# A helical minibinder on the basic face of an AMP-binding enzyme domain

Let's begin with a histidine. It sits in a helix of our target, the C-terminal domain of an AMP-binding enzyme from Euteleosteomorpha, in a site rich in arginines. Its ring can both hydrogen-bond and pack against other side chains.

Here is the target: MIIRRGENIYPAEIEQFLHTHPKVQEAQVIGVRDERMGEQVCACIRLKEGQDCSREEIRDFCKGQISHFKIPHYVCVCDSYPLTASGRSRRSN

And here is our starting minibinder, 74 residues long: SPELERLLRELERAVREAERNPDLIDRADRKLDRFERAVDRNQARLGDRIKYYHDAMDRAEDILDELDAEAAAQ

Structure prediction before any mutation:
């Protein structure tokens, strides 16, 4: 359970919604400390193989579909491809 | 919705005031909270306009986050 501005937010509800995104393989939602809000919503996203998706694309998917206070403020996007020889992971935008 | 447009104008003004006076950040945050709840109550009837309001909330929140960071750094 995440508490943002004193509001209870349940990660499973947000995770279930994020799993409906066609590029998302796995979504894990956690609370992170925030001085003003108490906690903020953070989504950790693993993409399906071969997919490219930014933070903004994930947040845009949420807009209009769930309440604004449930939309992840922070989004960390990781691709599902093995790291290259250089060790790169997909950039979050 | 006349109510939502009024609340949005109040939020935007409060954020501009907070940019000039960090003591007003909490007041701007209370306006953001009020607007966020009002949009949530009207979500079903807003149609395409919901994203416009969500974008406005994001802009306000980003500014307030930046102002908090600047105040803490001083």
């Amino acid at each position: 359970m995440i508490i943002r501005r004193g509001e209870n937010i349940y990660p499973a509800e947000i995770e279930q919604f994020l799993h409906t995104h066609p590029k998302v393989q796995e979504a894990q939602v956690i609370g992170v400390r925030d001085e003003r809000m108490g906690e903020q919503v953070c989504a950790c996203i693993r993409l399906k193989e071969g997919q490219d998706c930014s933070r903004e694309e994930i947040r845009d998917f949420c807009k209009g579909q769930i309440s604004h206070f449930k939309i992840p403020h922070y989004v960390c996007v990781c691709d599902s491809y093995p790291l290259t020889a250089s060790g790169r992971s997909r950039r979050s935008n | 919705s006349p109510e939502l447009e009024r609340l949005l104008r109040e939020l935007e003004r409060a954020v501009r005031e907070a940019e000039r006076n960090p003591d007003l950040i909490d007041r701007a945050d209370r306006k953001l909270d009020r607007f966020e709840r009002a949009v949530d109550r009207n979500q079903a009837r807003l149609g395409d306009r919901i994203k416009y309001y969500h974008d406005a909330m994001d802009r306000a929140e980003d500014i307030l986050d930046e102002l908090d960071a600047e105040a803490a750094a001083q």

All structures and binding effects here are computed, not measured, and may be mistaken.

That histidine is target H68. Next to it is F69, just before it runs a loop from K63 to S67, and around it stand R4, R5, R36 and R59. The binder meets them with its second and third helices. Each mutant is made from the best design so far, the incumbent, and compared with it.

## The binder's acidic face

We start with three swaps: D to E at position 33 and E to K at 36 in the second helix, and E to M at 61 in the third. The result is a large predicted loss, with no reliable docking. Binder D33 had rested against target R5, while E36 and E61 both formed salt bridges with target R4. Taking those acids away and adding a positive charge probably suits this basic surface poorly.

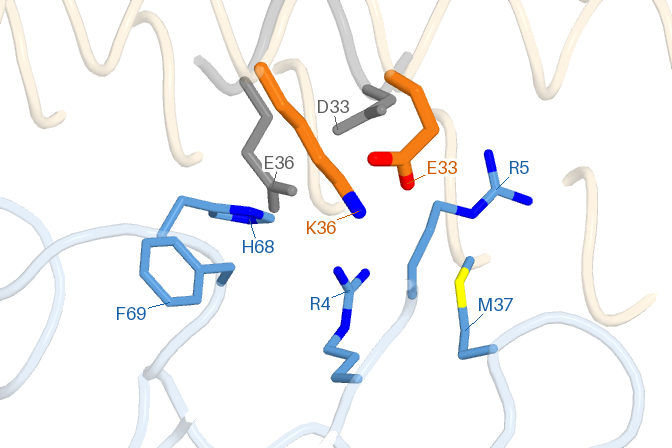
E to K at 36 and D to E at 33 near target R4, R5, H68 and F69, with old side chains gray, new ones orange and target residues blue. The close-ups each come from a single predicted structure, whose polar contacts are dashed; the discussion ignores those that don't recur across predictions.

Now try H to Q at position 54, E to D at 61 and D to P at 65, all in the third helix. The modelled interface deteriorates sharply, leaving no convincing arrangement. These positions had contacted target K63 and H68, R4, and R36 and H73, respectively. Proline disrupts helices, which makes it a suspect, but we cannot separate the swaps.

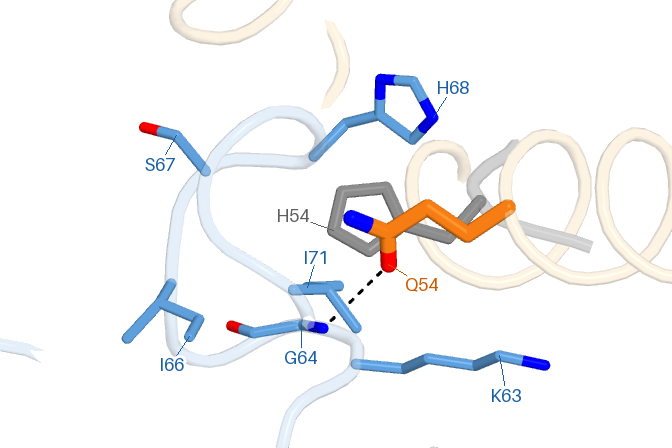
H to Q at 54, beside target K63, G64, I66 and H68.

On the same helix, we combine H to I at position 54, M to S at 57 and D to E at 58. This is predicted to diminish binding. The isoleucine keeps the packing against target K63 and H68 and adds I71. But the small serine loses touch with H68, and the glutamate, though still paired with target R59 and K63, drops its hydrogen bond to H68. Thinner support for that ring may be the cost.

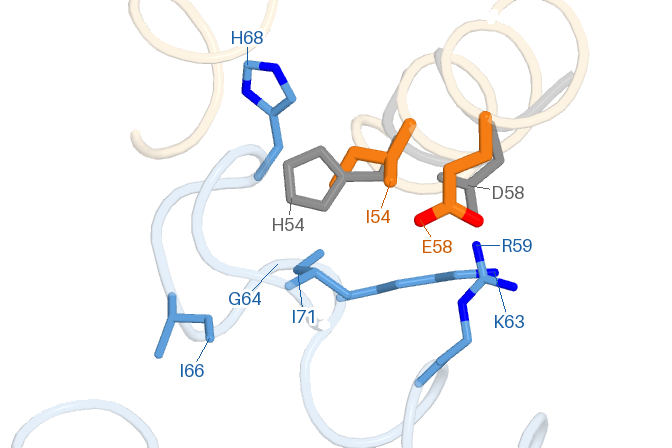
H to I at 54 and D to E at 58, with target R59, K63, H68 and I71.

The next mutant has D to E at position 29 and R to S at 37 in the second helix, plus D to E at 68 in the third. It is predicted to destabilize the complex severely. Binder E29 keeps target R36 but lets go of R5, S37 gives up the salt bridge to target E7, and E68 no longer holds R36. Preserving an acid's charge, it seems, need not preserve its partners.

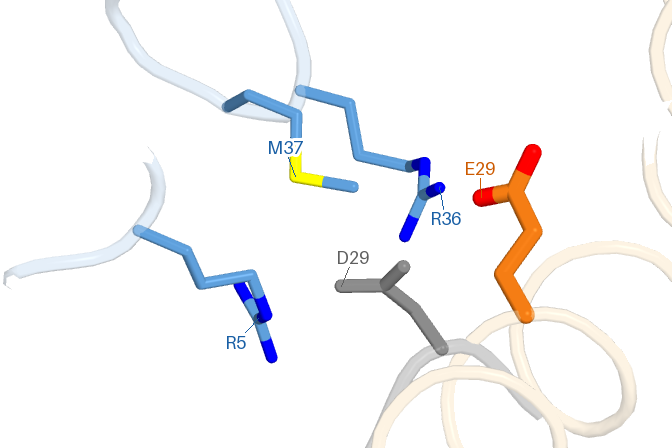
D to E at 29, near target R5 and R36.

What about D to E at position 29 with M to D at 57? We get a heavy predicted loss and no trustworthy complex. Besides lengthening the acid that served target R5 and R36, this puts a charge where methionine lay against target H68, plausibly a poor trade.

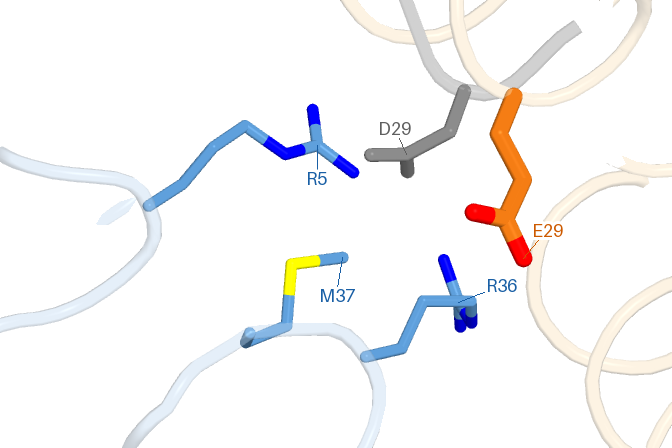
D to E at 29, with target R5, R36 and M37.

## Opposite target K63 and R59

Here is a single swap in the third helix, K to L at position 51. Predicted binding is essentially unchanged. Leucine leans on target K63 just as lysine did, suggesting that this contact uses the hydrocarbon part of the side chain.

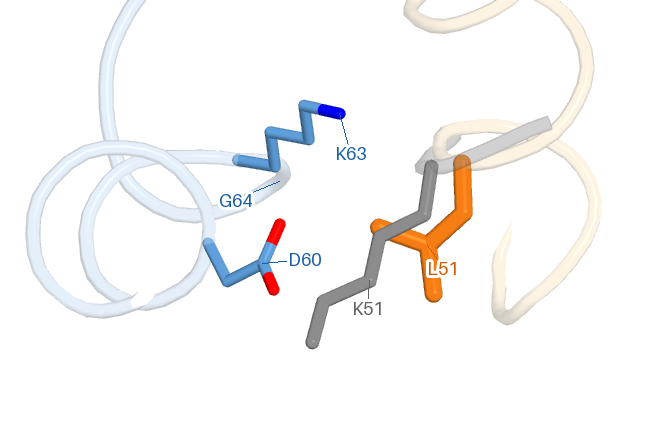
K to L at 51, next to target D60, K63 and G64.

Further along, we change D to S at position 58. The modelled interface improves, and this mutant becomes the incumbent. The aspartate's salt bridges to target R59 and K63 disappear, while the serine hydrogen-bonds to R59 and H68. Elsewhere, binder H54 finds the backbone of target G64, and binder D40 settles against target F69. Perhaps a small, neutral side chain lets the helices seat better, even on a basic surface.

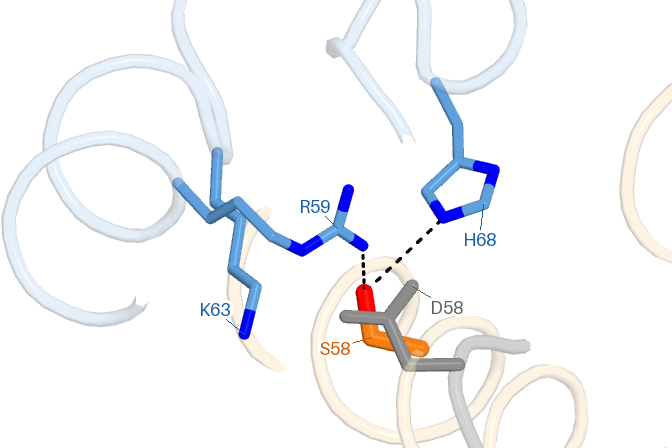
D to S at 58, among target R59, K63 and H68.

## Along the second helix

Take Q to M at position 43. The predicted loss is large, and the binder finds no dependable placement. The glutamine had only grazed target I66 and S67, so its contacts don't explain the result.

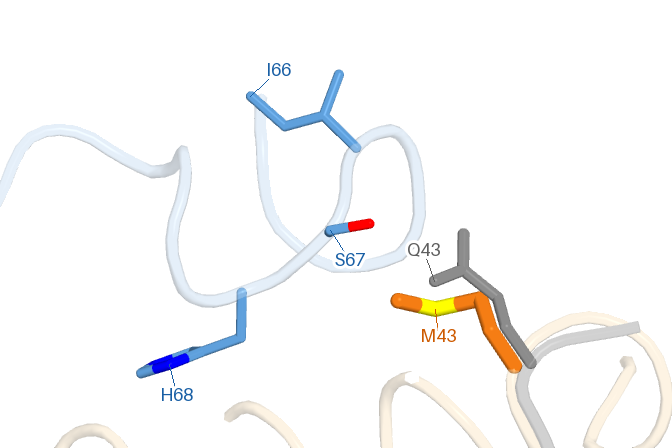
Q to M at 43, overlaid on the earlier design's pose by target I66, S67 and H68.

Next comes E to D at position 36, which is predicted to diminish binding greatly. The glutamate formed salt bridges with target R4 and R5 and hydrogen-bonded to H68. Aspartate, one carbon shorter, holds only F69. Since the charge is the same, reach is the likely issue.

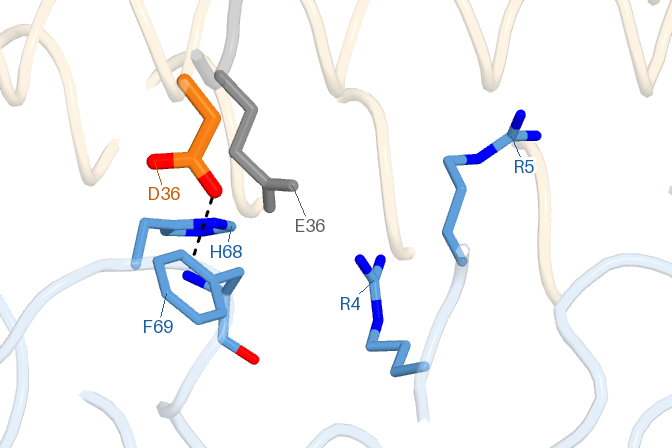
E to D at 36, facing target R4, R5, H68 and F69.

With D to Q at position 26, the prediction stays about level, and we keep the incumbent. A salt bridge to target R36 goes, and the glutamine finds no lasting partner. Other binder acids also serve that arginine, which may make this one dispensable.

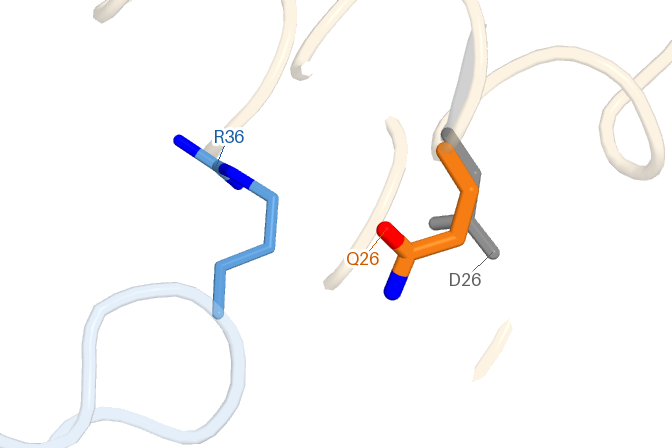
D to Q at 26, near target R36.

## Both helices, from the target's loop to R5

In the third helix, we pair K to R at position 51 with M to L at 57. This brings a predicted gain, and both swaps join S58 in the new incumbent. Arginine still lies against target K63, and leucine against target H68. Leucine may offer the ring a firmer surface than flexible methionine, but the contacts hardly change and neither swap can claim the credit.

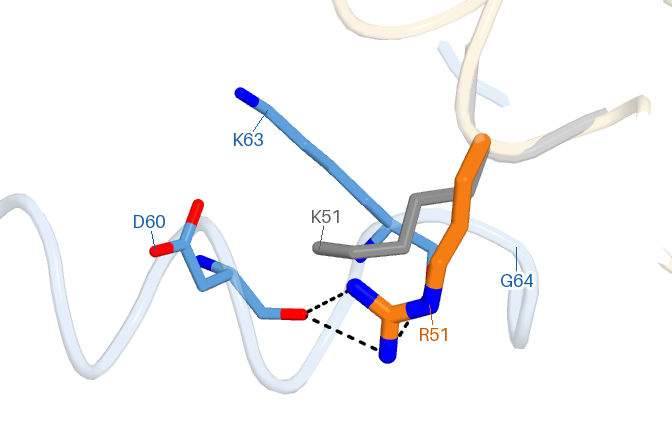
K to R at 51, alongside target D60, K63 and G64.

Consider L to D at position 32, in the second helix, with I to V at 50, in the third. The pair is predicted to destabilize the complex badly, and no clear docking emerges. The leucine only brushed target R5, and the isoleucine sat against target G64. If the leucine mainly supports the binder's own fold, a charge there could unsettle it.

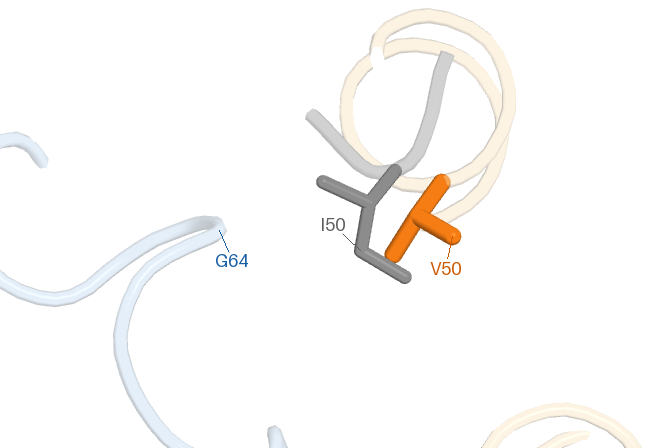
I to V at 50, superimposed on the earlier design's pose at target G64.

Now we see D to E at position 29 by itself. The modelled interface deteriorates. Again the glutamate keeps target R36 and releases R5. Binder R37 also loses its salt bridge to target E7 and ends up near the like charge of R5. The shorter aspartate apparently fits better between the arginines.

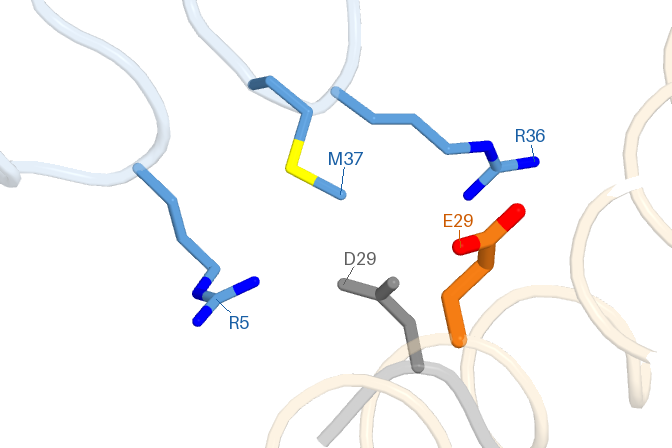
D to E at 29, shown against target R5, R36 and M37.

## The target loop from K63 to S67

This mutant joins N to D at position 21, in a binder loop, to Q to M at 43. It gives a steep predicted loss, with no credible binding arrangement. The asparagine had no persistent target contact, and the glutamine merely skimmed target G64 through S67, so the contacts offer little explanation.

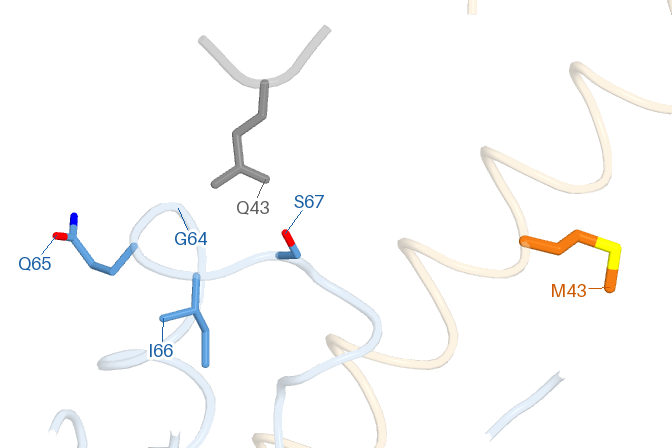
Q to M at 43, placed on the earlier design's pose near target G64, Q65, I66 and S67.

Suppose Q to M at position 43 comes with D to N at 55, in the third helix. Binding is predicted to diminish drastically, and the docking is uncertain. Neutralizing binder D55 would ease repulsion from target D60 but sacrifice a salt bridge to target K63. We cannot tell its effect from the methionine's.

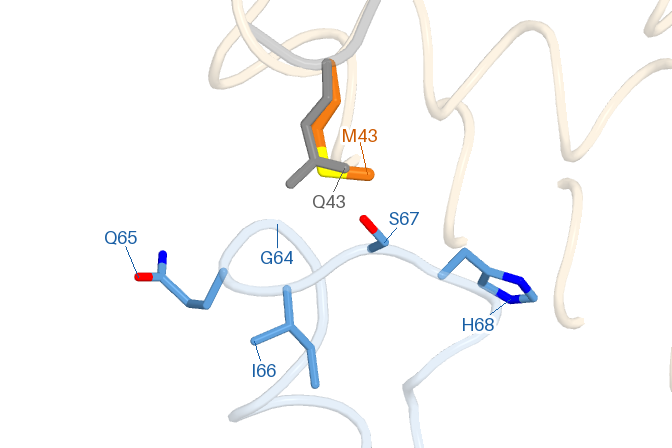
Q to M at 43, laid over the earlier design's pose beside target G64 through H68.

Now we put Q to M at position 43 together with I to V at 50 and H to Q at 54. The combination is predicted to stabilize the complex, and all three swaps pass into the new incumbent. Methionine packs against target I66 and S67, and valine stays on G64. Glutamine keeps the histidine's packing and its hydrogen bond to the backbone of target G64, and adds one to the backbone of I66.

Each swap has appeared in a mutant that fared much worse, so context matters. Perhaps the changes at 50 and 54 let the loop sit where methionine can meet it, though no mutant isolates their roles.

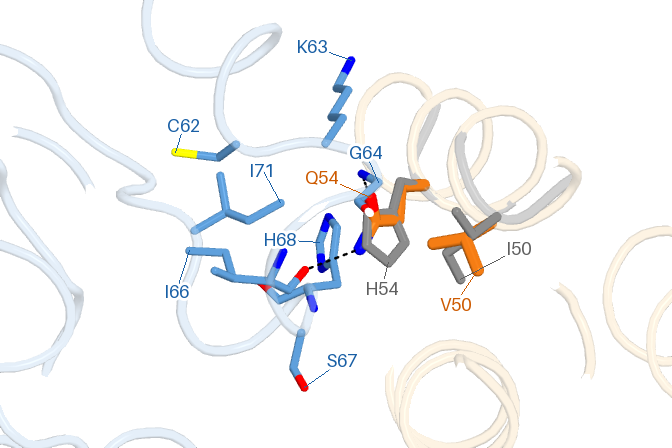
H to Q at 54 and I to V at 50, along target C62 through H68.

## The acids around target R4

We turn to D to M at position 29 with E to R at 61. The predicted loss is severe, with no well-defined complex. Binder D29 had paired with target R5 and R36, and E61 with target R4 and R59 while hydrogen-bonding to H68. Removing both acids and setting an arginine among arginines probably replaces attraction with repulsion.

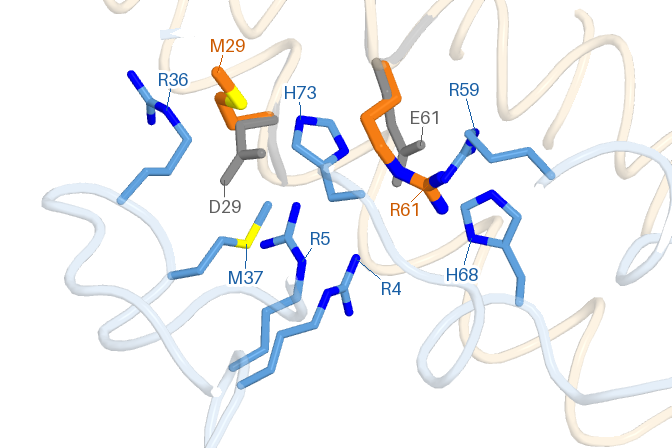
E to R at 61 and D to M at 29, mapped onto the earlier design's pose with target R4, R5, R36, R59 and H68.

Then there is E to Q at position 36 with Q to I at 54. The modelled interface deteriorates dramatically, and no placement is convincing. Glutamine has the length of glutamate but cannot form its salt bridge to target R4. Isoleucine's side chain cannot hydrogen-bond to the backbone of target G64 and I66. Either change could matter.

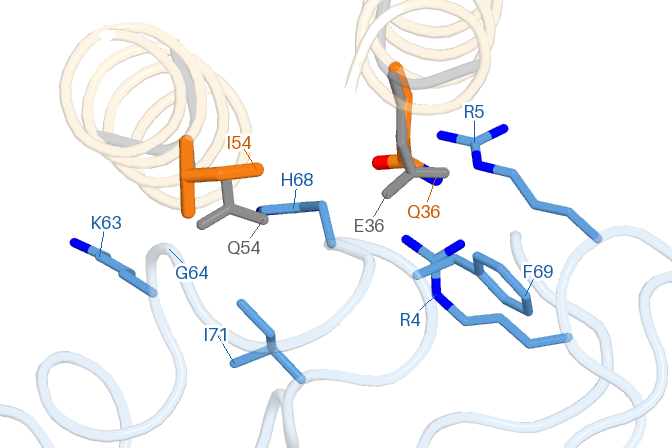
Q to I at 54 and E to Q at 36, set on the earlier design's pose near target R4, K63, G64, H68 and F69.

## What this surface asks of a binder

The best design overall carries M43, V50, R51, Q54, L57 and S58. Its interface is confidently modelled, with a large predicted gain over the start.

Its sequence is: SPELERLLRELERAVREAERNPDLIDRADRKLDRFERAVDRNMARLGDRVRYYQDALSRAEDILDELDAEAAAQ

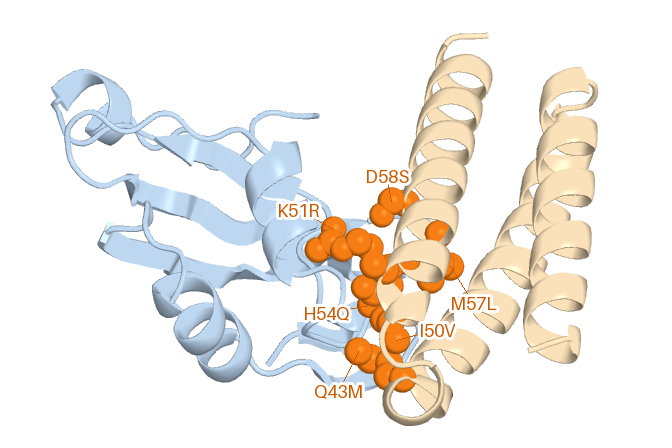
The whole final complex, with the target pale blue, the binder pale orange and side chains that differ from the start as orange spheres.

The predictions favor acids of the right length opposite the target's arginines. The clearest cases are binder E36, reaching target R4 and H68, and binder D29, between target R5 and R36. Binder E61 also engages R4, R59 and H68, and R37 pairs with target E7, though both were changed only alongside other swaps.

Near target H68, they favor a hydrophobic side chain at binder position 57 and a small, neutral serine at 58. Against the target loop, they favor M43, V50 and Q54 as a set, combining nonpolar packing with hydrogen bonds to the backbone. Positions 26 and 51 look more forgiving.

The same predictions argue against shortening E36, lengthening D29 or introducing M43 without its companions. More tentatively, they discourage positive charges facing the arginines, acids at 32 or 57, and proline in the third helix.